Mutating a helical minibinder against a TIGR02646 family protein

The starting design was a 67-residue helical minibinder, laid across a patch of strands, loops and helices on a TIGR02646 family protein from Betaproteobacteria. Every structure and binding effect here came from a prediction model and is presumably a reasonable guess, but none was measured.

Target sequence, possibly one domain of the protein: MIKLNKLTVPPEIAEKIRQRQQHYNELDAKGEQIPDSLASAYKAPEVKELLRCETAEKCAYCESKISHVDYGDVEHLLPKSKFPQLRYSYENLTYTCSVCNTKKGDFFDAQTPLLNPYKDKPEDHLMAVGSMIFFIPGSDRGLVTQKRLALNRSNLVERRGERLESVATLIDQIARTKTSAIREVLLHELKEECEASEEYAFVVRTYVEAVLPWIN

Starting binder: SKLEEFRENPGEFLKEIEEAFIDMLEENPEGFKKLFDREVGYLEFFFPELKKNKKFQEMVERVRKKA

Here is the predicted structure of the unmutated complex.
């Protein structure tokens, strides 16, 4: 999990969102059945594309690239079952993999809510050590997030480890290179591996930060 | 800093680490050994003092015997 930023919604899309929320509120207040087309309208293609851009096509929680191995979906940061007034709110929507979505469910605790990667700094609550993600002692929100989303599930630990082995190969190459022009190219490539668009950037950034002092 | 908090309170972290390893072993017994050995290597790399830490080495052996 890394810090994310919300995109500005184009005014045309923002108006559709307001109209959908108003229509939902009216039907819900009357106790009327919500049509399937309205119920799922928070997943509109133009909304989903904005959310995919925000996450660089990664799960907002586990950072797995979704387009290659899974069908990602639009998910509520605060669950729609408990926050029906936020059902269509763009600020309450993100892009997640099916596993993180299922693990999260409709969980909400007002005292100890899950981390919100758009509002919280994940590094204040979570710590990467190699391919594993631990909660920081004293962070109840770190604990709940790490445990509820099962961020150390075996498939994630395996994939993060493979990512780190690839990065370690580049670091070894840098350590063996004496030519300053070649070394600068390789250091730039290492910086690119830490970009928010790269898979598992949280563990990669921590690993690179720890190793850089040893290769100079 | 948060890394210094780990060094000052290793008992809480060691318990979390052991629980995570046991959960991984239960989830994937066949693949566990590779993941475990690699992660122990990372832990000792990030925290070199763990190489001499008796509680940590005892925890590693407990988990290794269960695998």
């Amino acid at each position: 999990m890394i810090k994310l930023n919300k995109l500005t919604v184009p005014p045309e899309i923002a108006e559709k969102i307001r109209q959908r929320q108003q229509h939902y509120n009216e039907l819900d207040a009357k106790g009327e059945q919500i049509p399937d087309s309205l119920a799922s309208a928070y997943k509109a293609p133009e909304v989903k594309e904005l959310l995919r851009c925000e996450t660089a096509e990664k799960c907002a929680y586990c950072e797995s690239k979704i387009s290659h191995v899974d069908y990602g979906d639009v998910e509520h940061l605060l669950p729609k079952s408990k926050f029906p007034q936020l059902r269509y709110s763009y600020e309450n929507l993100t892009y997640t993999c099916s596993v993180c979505n299922t693990k999260k469910g409709d969980f909400f605790d007002a005292q100890t809510p899950l981390l919100n990667p758009y509002k919280d700094k994940p590094e204040d609550h979570l710590m990467a050590v190699g391919s594993m993600i631990f909660f920081i002692p004293g962070s109840d929100r770190g604990l709940v997030t790490q445990k509820r989303l099962a961020l150390n599930r075996s498939n994630l630990v395996e994939r993060r480890g493979e990512r780190l082995e690839s990065v370690a190969t580049l670091i070894d190459q840098i350590a063996r290179t004496k030519t300053s022009a070649i070394r600068e190219v390789l250091l730039h490539e290492l910086k690119e591996e830490c970009e928010a668009s790269e898979e598992y950037a949280f563990v990669v950034r921590t690993y690179v930060e720890a190793v850089l002092p040893w290769i100079n | 800093s948060k890394l210094e908090e780990f060094r000052e309170n290793p008992g809480e972290f060691l318990k979390e680490i052991e629980e995570a390893f046991i959960d991984m072993l239960e989830e994937n017994p066949e693949g566990f050994k590779k993941l475990f050995d690699r992660e122990v290597g990372y832990l000792e790399f990030f925290f070199p003092e763990l190489k001499k830490n008796k509680k940590f080495q005892e925890m590693v052996e407990r988990v290794r015997k269960k695998a």

The binder's first helix lay near target E123, D124 and M127. Its second crossed the target's M132, F134 and F135 and reached S154. Its third ran past the target's V129 to S131 stretch, toward Y207, A210 and V211. Each design below was made from the parent sequence, meaning the best one up to that point, and compared with it. All mutations were in the binder.

In the model, F6Q/E39K appeared to leave the binder far worse at binding the target. F6, in the first helix, had rested on target M127, while E39, in the third, had hydrogen bonded to target S131 and touched M132. The pair removed a hydrophobic ring and reversed a charge, but the model could not place the mutant reliably, so neither change could be singled out.

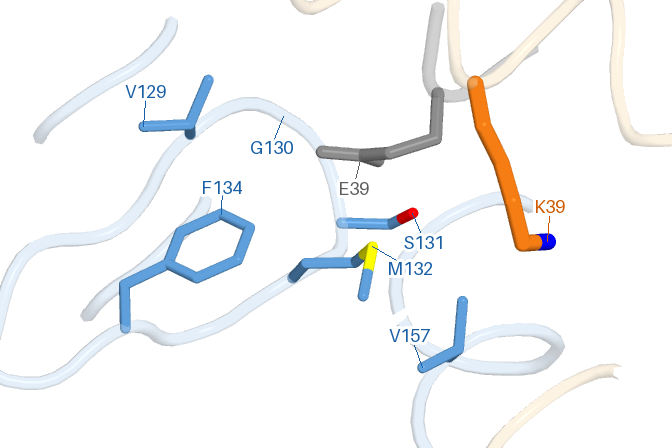
E39K, with the mutant laid onto the earlier pose, near target S131 and M132 (old side chain gray, new one orange, target residues blue). Only one of the repeated predictions is pictured each time, with dashes for its possible hydrogen bonds; only those that persist from model to model count as bonds in the text.

F46V, when placed in the parent sequence, shifted predicted binding unfavorably. The phenylalanine in the third helix had spanned target V129, Y207 and A210. Valine kept the last two but lost V129, and the binder's Y42 also lost touch with Y207. A short side chain was probably unable to bridge the target's strand and helix.

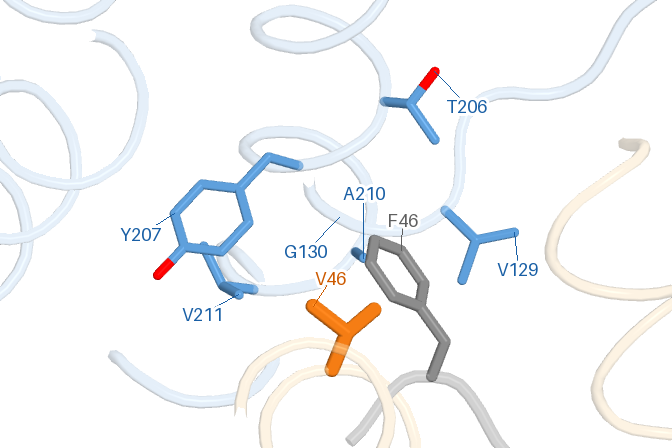
F46V beside target V129, Y207 and A210.

With E12Y/F21Y in place, predicted binding stayed level. Both sites were in the second helix. Y12 settled against target P137, which the glutamate had only grazed, and Y21 met target M132 as the phenylalanine had. Aromatic rings often sit well on proline, but the pair brought no net benefit and was not kept.

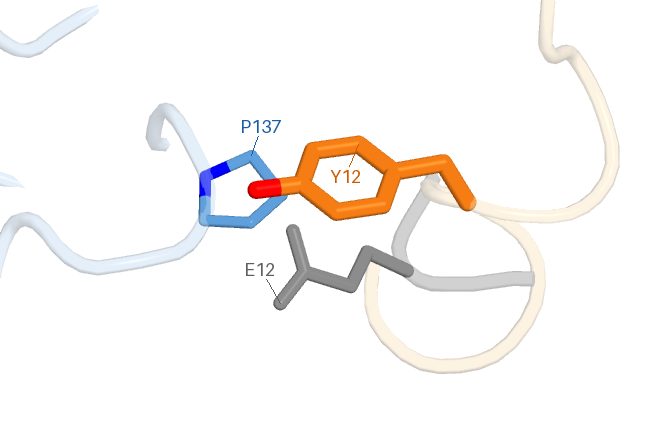
E12Y and target P137, with the old binder laid onto the new pose.

L43Y appeared to make the binder worse in the model. Like the leucine, this third-helix tyrosine touched target V129, and it found no further partner. Elsewhere, binder E16 traded a hydrogen bond to the backbone of target F135 for a salt bridge with K147. The contacts gave no clear cause, though a hydroxyl may have been costly in such nonpolar surroundings.

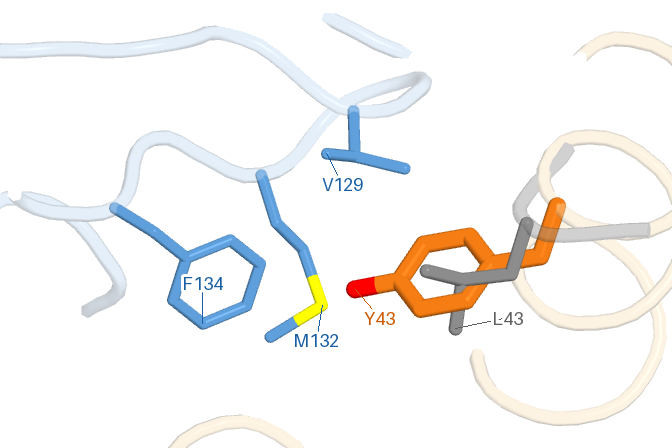
L43Y among target V129, M132 and F134.

Putting F13Q/E27Y into the parent sequence moved predicted binding in an unfavorable direction. At one end of the second helix, F13 had covered target M127 and P137; glutamine turned instead to F134 and F135, hydrogen bonding to the latter's backbone. At the other end, Y27 still touched target S154 but lacked the glutamate's hydrogen bond to that backbone and its contact with R153. Either the lost hydrophobic cover or the lost polar anchor could have been responsible.

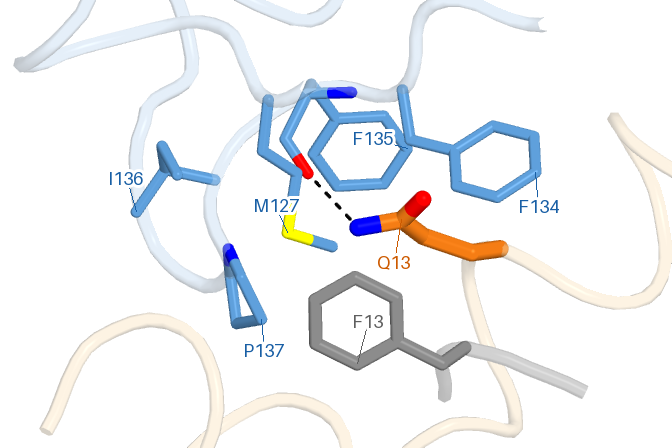
F13Q with target M127, F134, F135 and P137.

With E19D/F45N, computed binding fell. E19, in the second helix, had only brushed target K147, and the shorter aspartate made no lasting contact. In the third helix, F45 had leaned on target V211, whereas asparagine found no stable partner. A small polar group would be a poor match for valine, but the two mutations were not tested apart.

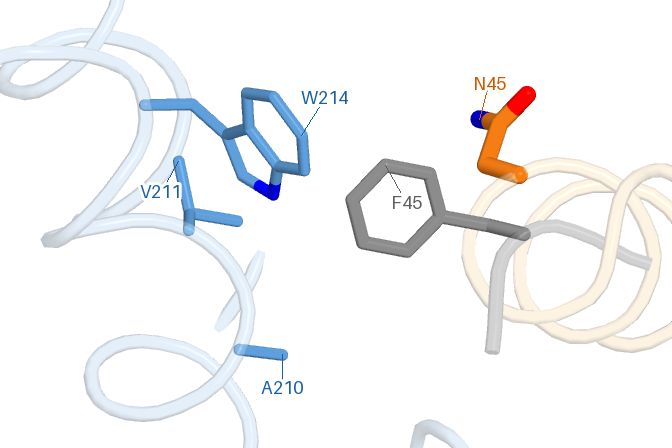
F45N near target A210, V211 and W214.

In the model, F21L seemed to weaken binding. Leucine still reached target M132 from the second helix, although binder K2 and E16 lost their hydrogen bonds to the target backbone. Methionine sulfur interacts favorably with aromatic rings, so an aliphatic contact may have been a poorer substitute.

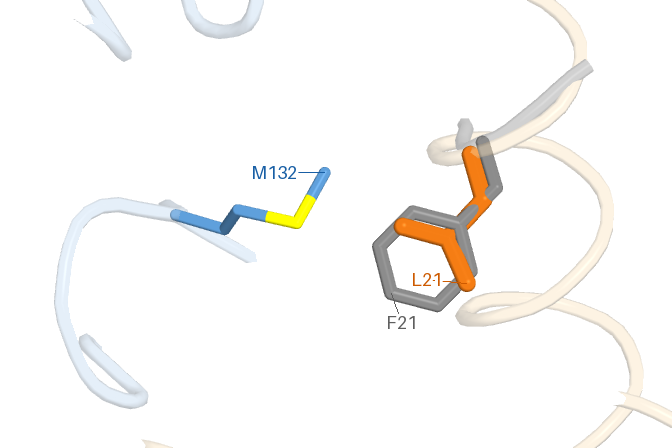
F21L and target M132.

F21I, introduced at the same site, shifted predicted binding unfavorably. Isoleucine hardly reached target M132, and new contacts from binder F13 and F43's position, then still L43, to target F134 did not compensate. With both aliphatic residues falling short and tyrosine tolerated in a double mutant, position 21 seemed to prefer a ring.

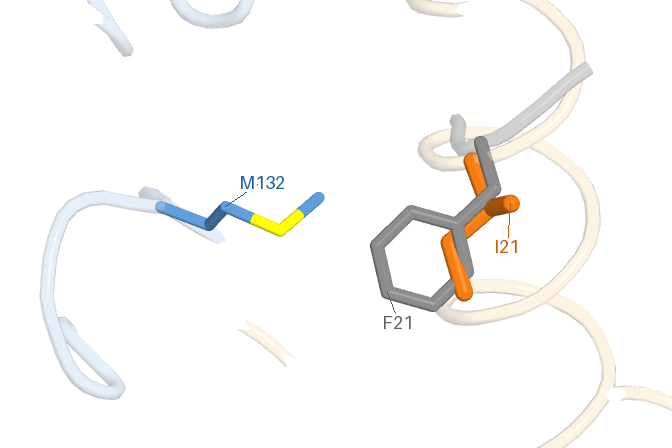
F21I and target M132.

Once E39D/F45I was in place, predicted binding dropped. Aspartate, one carbon shorter than glutamate, kept the hydrogen bond to the side chain of target S131 and the contact with M132, but missed the S131 backbone. I45 did not hold the phenylalanine's contact with target V211. Both third-helix residues had lost reach, and this design could not show which mattered.

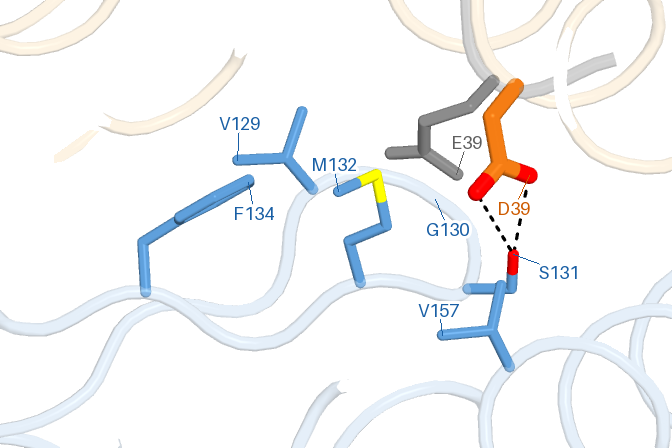
E39D beside target S131 and M132.

L43F appeared to leave the binder better at binding in the model. Phenylalanine kept the leucine's contact with target V129 and added F134, while binder F13 picked up F134 and F135. The ring plausibly filled out a hydrophobic cluster without tyrosine's hydroxyl. K2 and E16 lost their hydrogen bonds to the target backbone here too, suggesting that these were not essential. This design became the parent sequence.

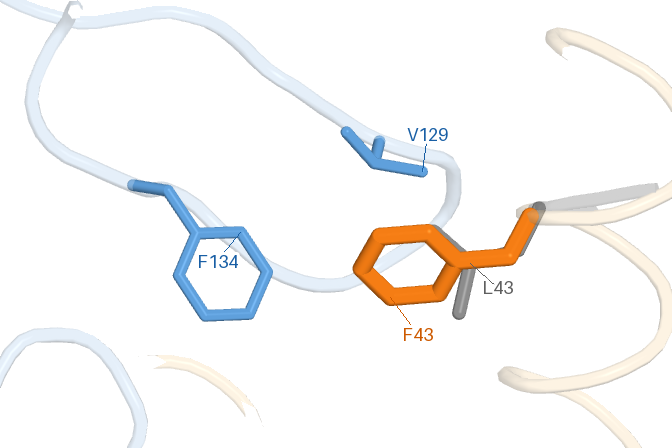
L43F with target V129 and F134.

M24L, added to the new parent sequence, shifted predicted binding favorably. In that parent, the second-helix methionine lay against target S154 and V157, and leucine touched the same pair. The only new interaction was a hydrogen bond from binder E39 to target S131. Leucine is less flexible and favors helices, so it may have made the same contacts at lower cost. The parent sequence now carried M24L/L43F.

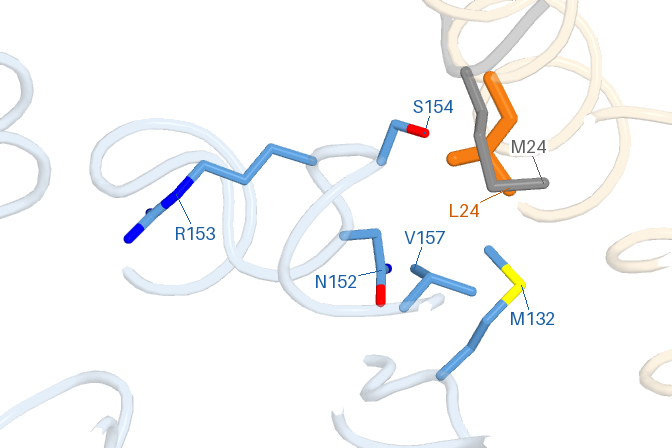
M24L near target S154 and V157.

With E5L/L24M in place, modelled binding fell. L5, in the first helix, reached target I136, where glutamate had only skimmed P137. The restored methionine touched target M132 and V157 but left S154, and binder A20 lost its contact with F134. Undoing the previous gain was the simplest explanation, though L5 was never tested alone.

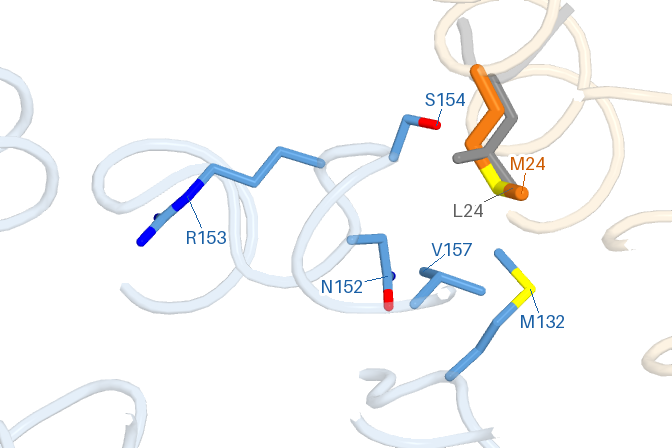
L24M among target M132, S154 and V157.

In the model, E39Y left the binder no better or worse at binding. Tyrosine gave up both hydrogen bonds to target S131, kept M132 and gained V157. Nearby, binder N28 moved its hydrogen bond from target S154 to E158. Added hydrophobic contact may have balanced the lost polar bonds, and the parent sequence kept E39.

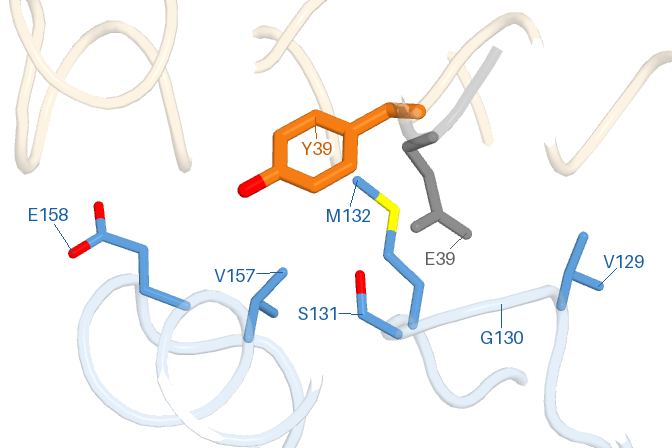
E39Y with target S131, M132 and V157.

Placing Y42V in the parent sequence shifted predicted binding unfavorably. From the third helix, tyrosine had stretched over target G130 to L164 and Y207. Valine touched only V129 and G130. Glycine leaves room for a broad ring to lie close, and valine was probably too short to reach the helices beyond.

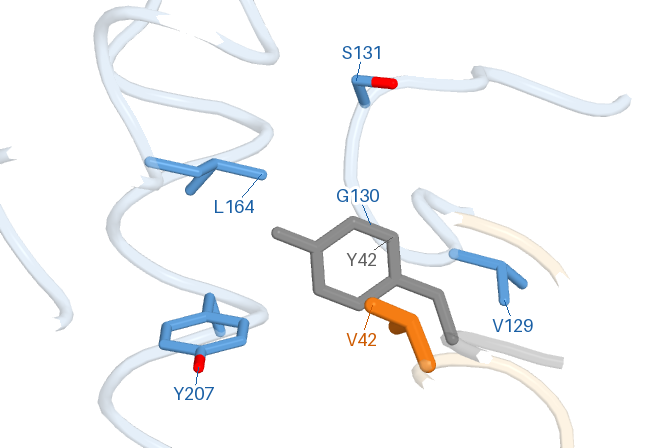
Y42V near target V129, G130, L164 and Y207.

With L35M, computed binding held steady. Leucine, in the third helix, had touched target E158, and the longer methionine added V157. That contact brought no evident gain, perhaps because it required ordering a more flexible side chain. Leucine stayed.

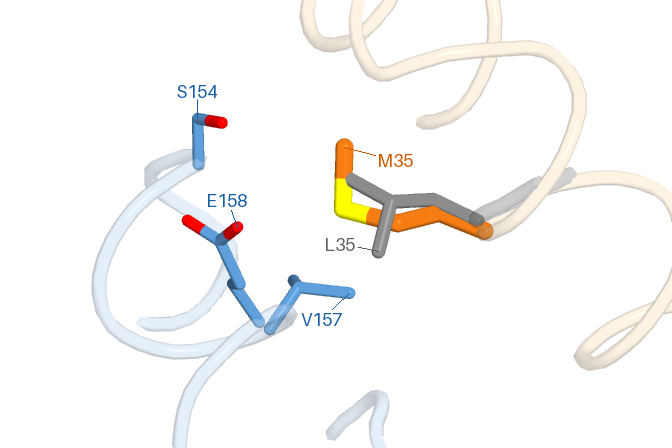
L35M beside target V157 and E158.

E39W appeared to make binding neither better nor worse in the model. Tryptophan behaved as tyrosine had, lying against target M132 and V157 and giving up the hydrogen bonds to S131. The site evidently had room for a large ring, but filling it offered no advantage, so glutamate remained.

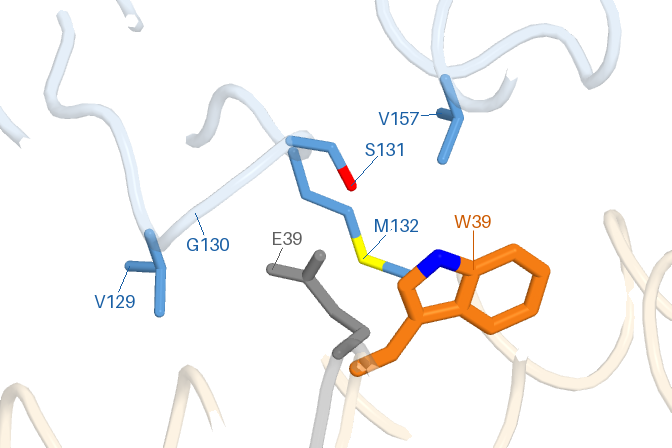
E39W with target S131, M132 and V157.

E5I/F45I, when placed in the parent sequence, moved predicted binding in a favorable direction. I5 gave the first helix a hydrophobic contact with target I136, in place of glutamate's glancing one with P137. Binder K2 regained its hydrogen bond to the backbone of target E123, and N9 met P137, though F13 lost F135 and P137. I45 only grazed target V211, where phenylalanine had covered both A210 and V211. The new contacts pointed toward position 5, but neither mutation was isolated, and both were kept.

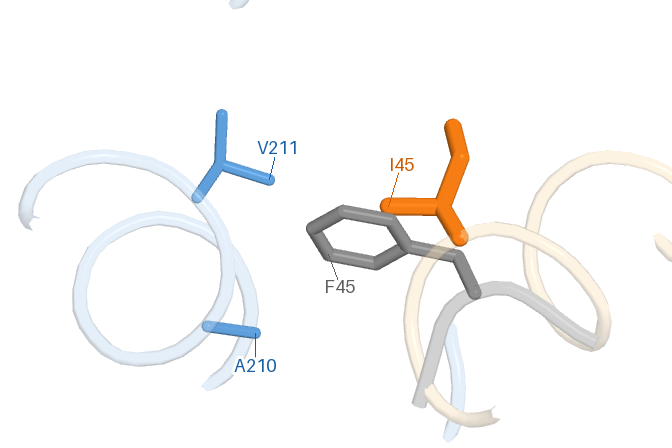
F45I near target A210 and V211.

That design was the best overall. It differed from the start by E5I/M24L/L43F/F45I, had a confidently modelled interface and was predicted to bind far better.

Final binder: SKLEIFRENPGEFLKEIEEAFIDLLEENPEGFKKLFDREVGYFEIFFPELKKNKKFQEMVERVRKKA

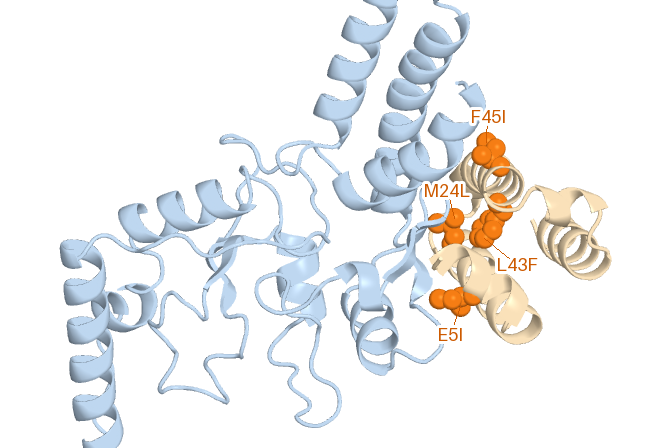
The final complex, with the target pale blue, the binder pale orange and the side chains that differ from the start as orange spheres.

The predictions favored large hydrophobic side chains over the target's V129 to F134 stretch and its neighboring helices. On the binder, that meant phenylalanine at 43 against target V129 and F134, tyrosine at 42 reaching L164 and Y207, phenylalanine at 46 bridging V129 to Y207 and A210, and an aromatic ring at 21 against M132. Leucine was preferred to methionine at 24, beside target S154. Isoleucine at 5, against target I136, was favored together with isoleucine at 45.

Around that core, the final model held polar links from binder K2 to target E123, E16 to K147, E27 and N28 to S154, and R38 to E165. Binder position 39 accepted either glutamate bonding to target S131 or a large ring, and 35 took leucine or methionine. The predictions argued against valine at 42 or 46, leucine or isoleucine at 21, and tyrosine at 43. Polar replacements for F6, F13 or F45, lysine or aspartate at 39, and tyrosine at 27 also looked worth avoiding, although each was seen only alongside a second mutation.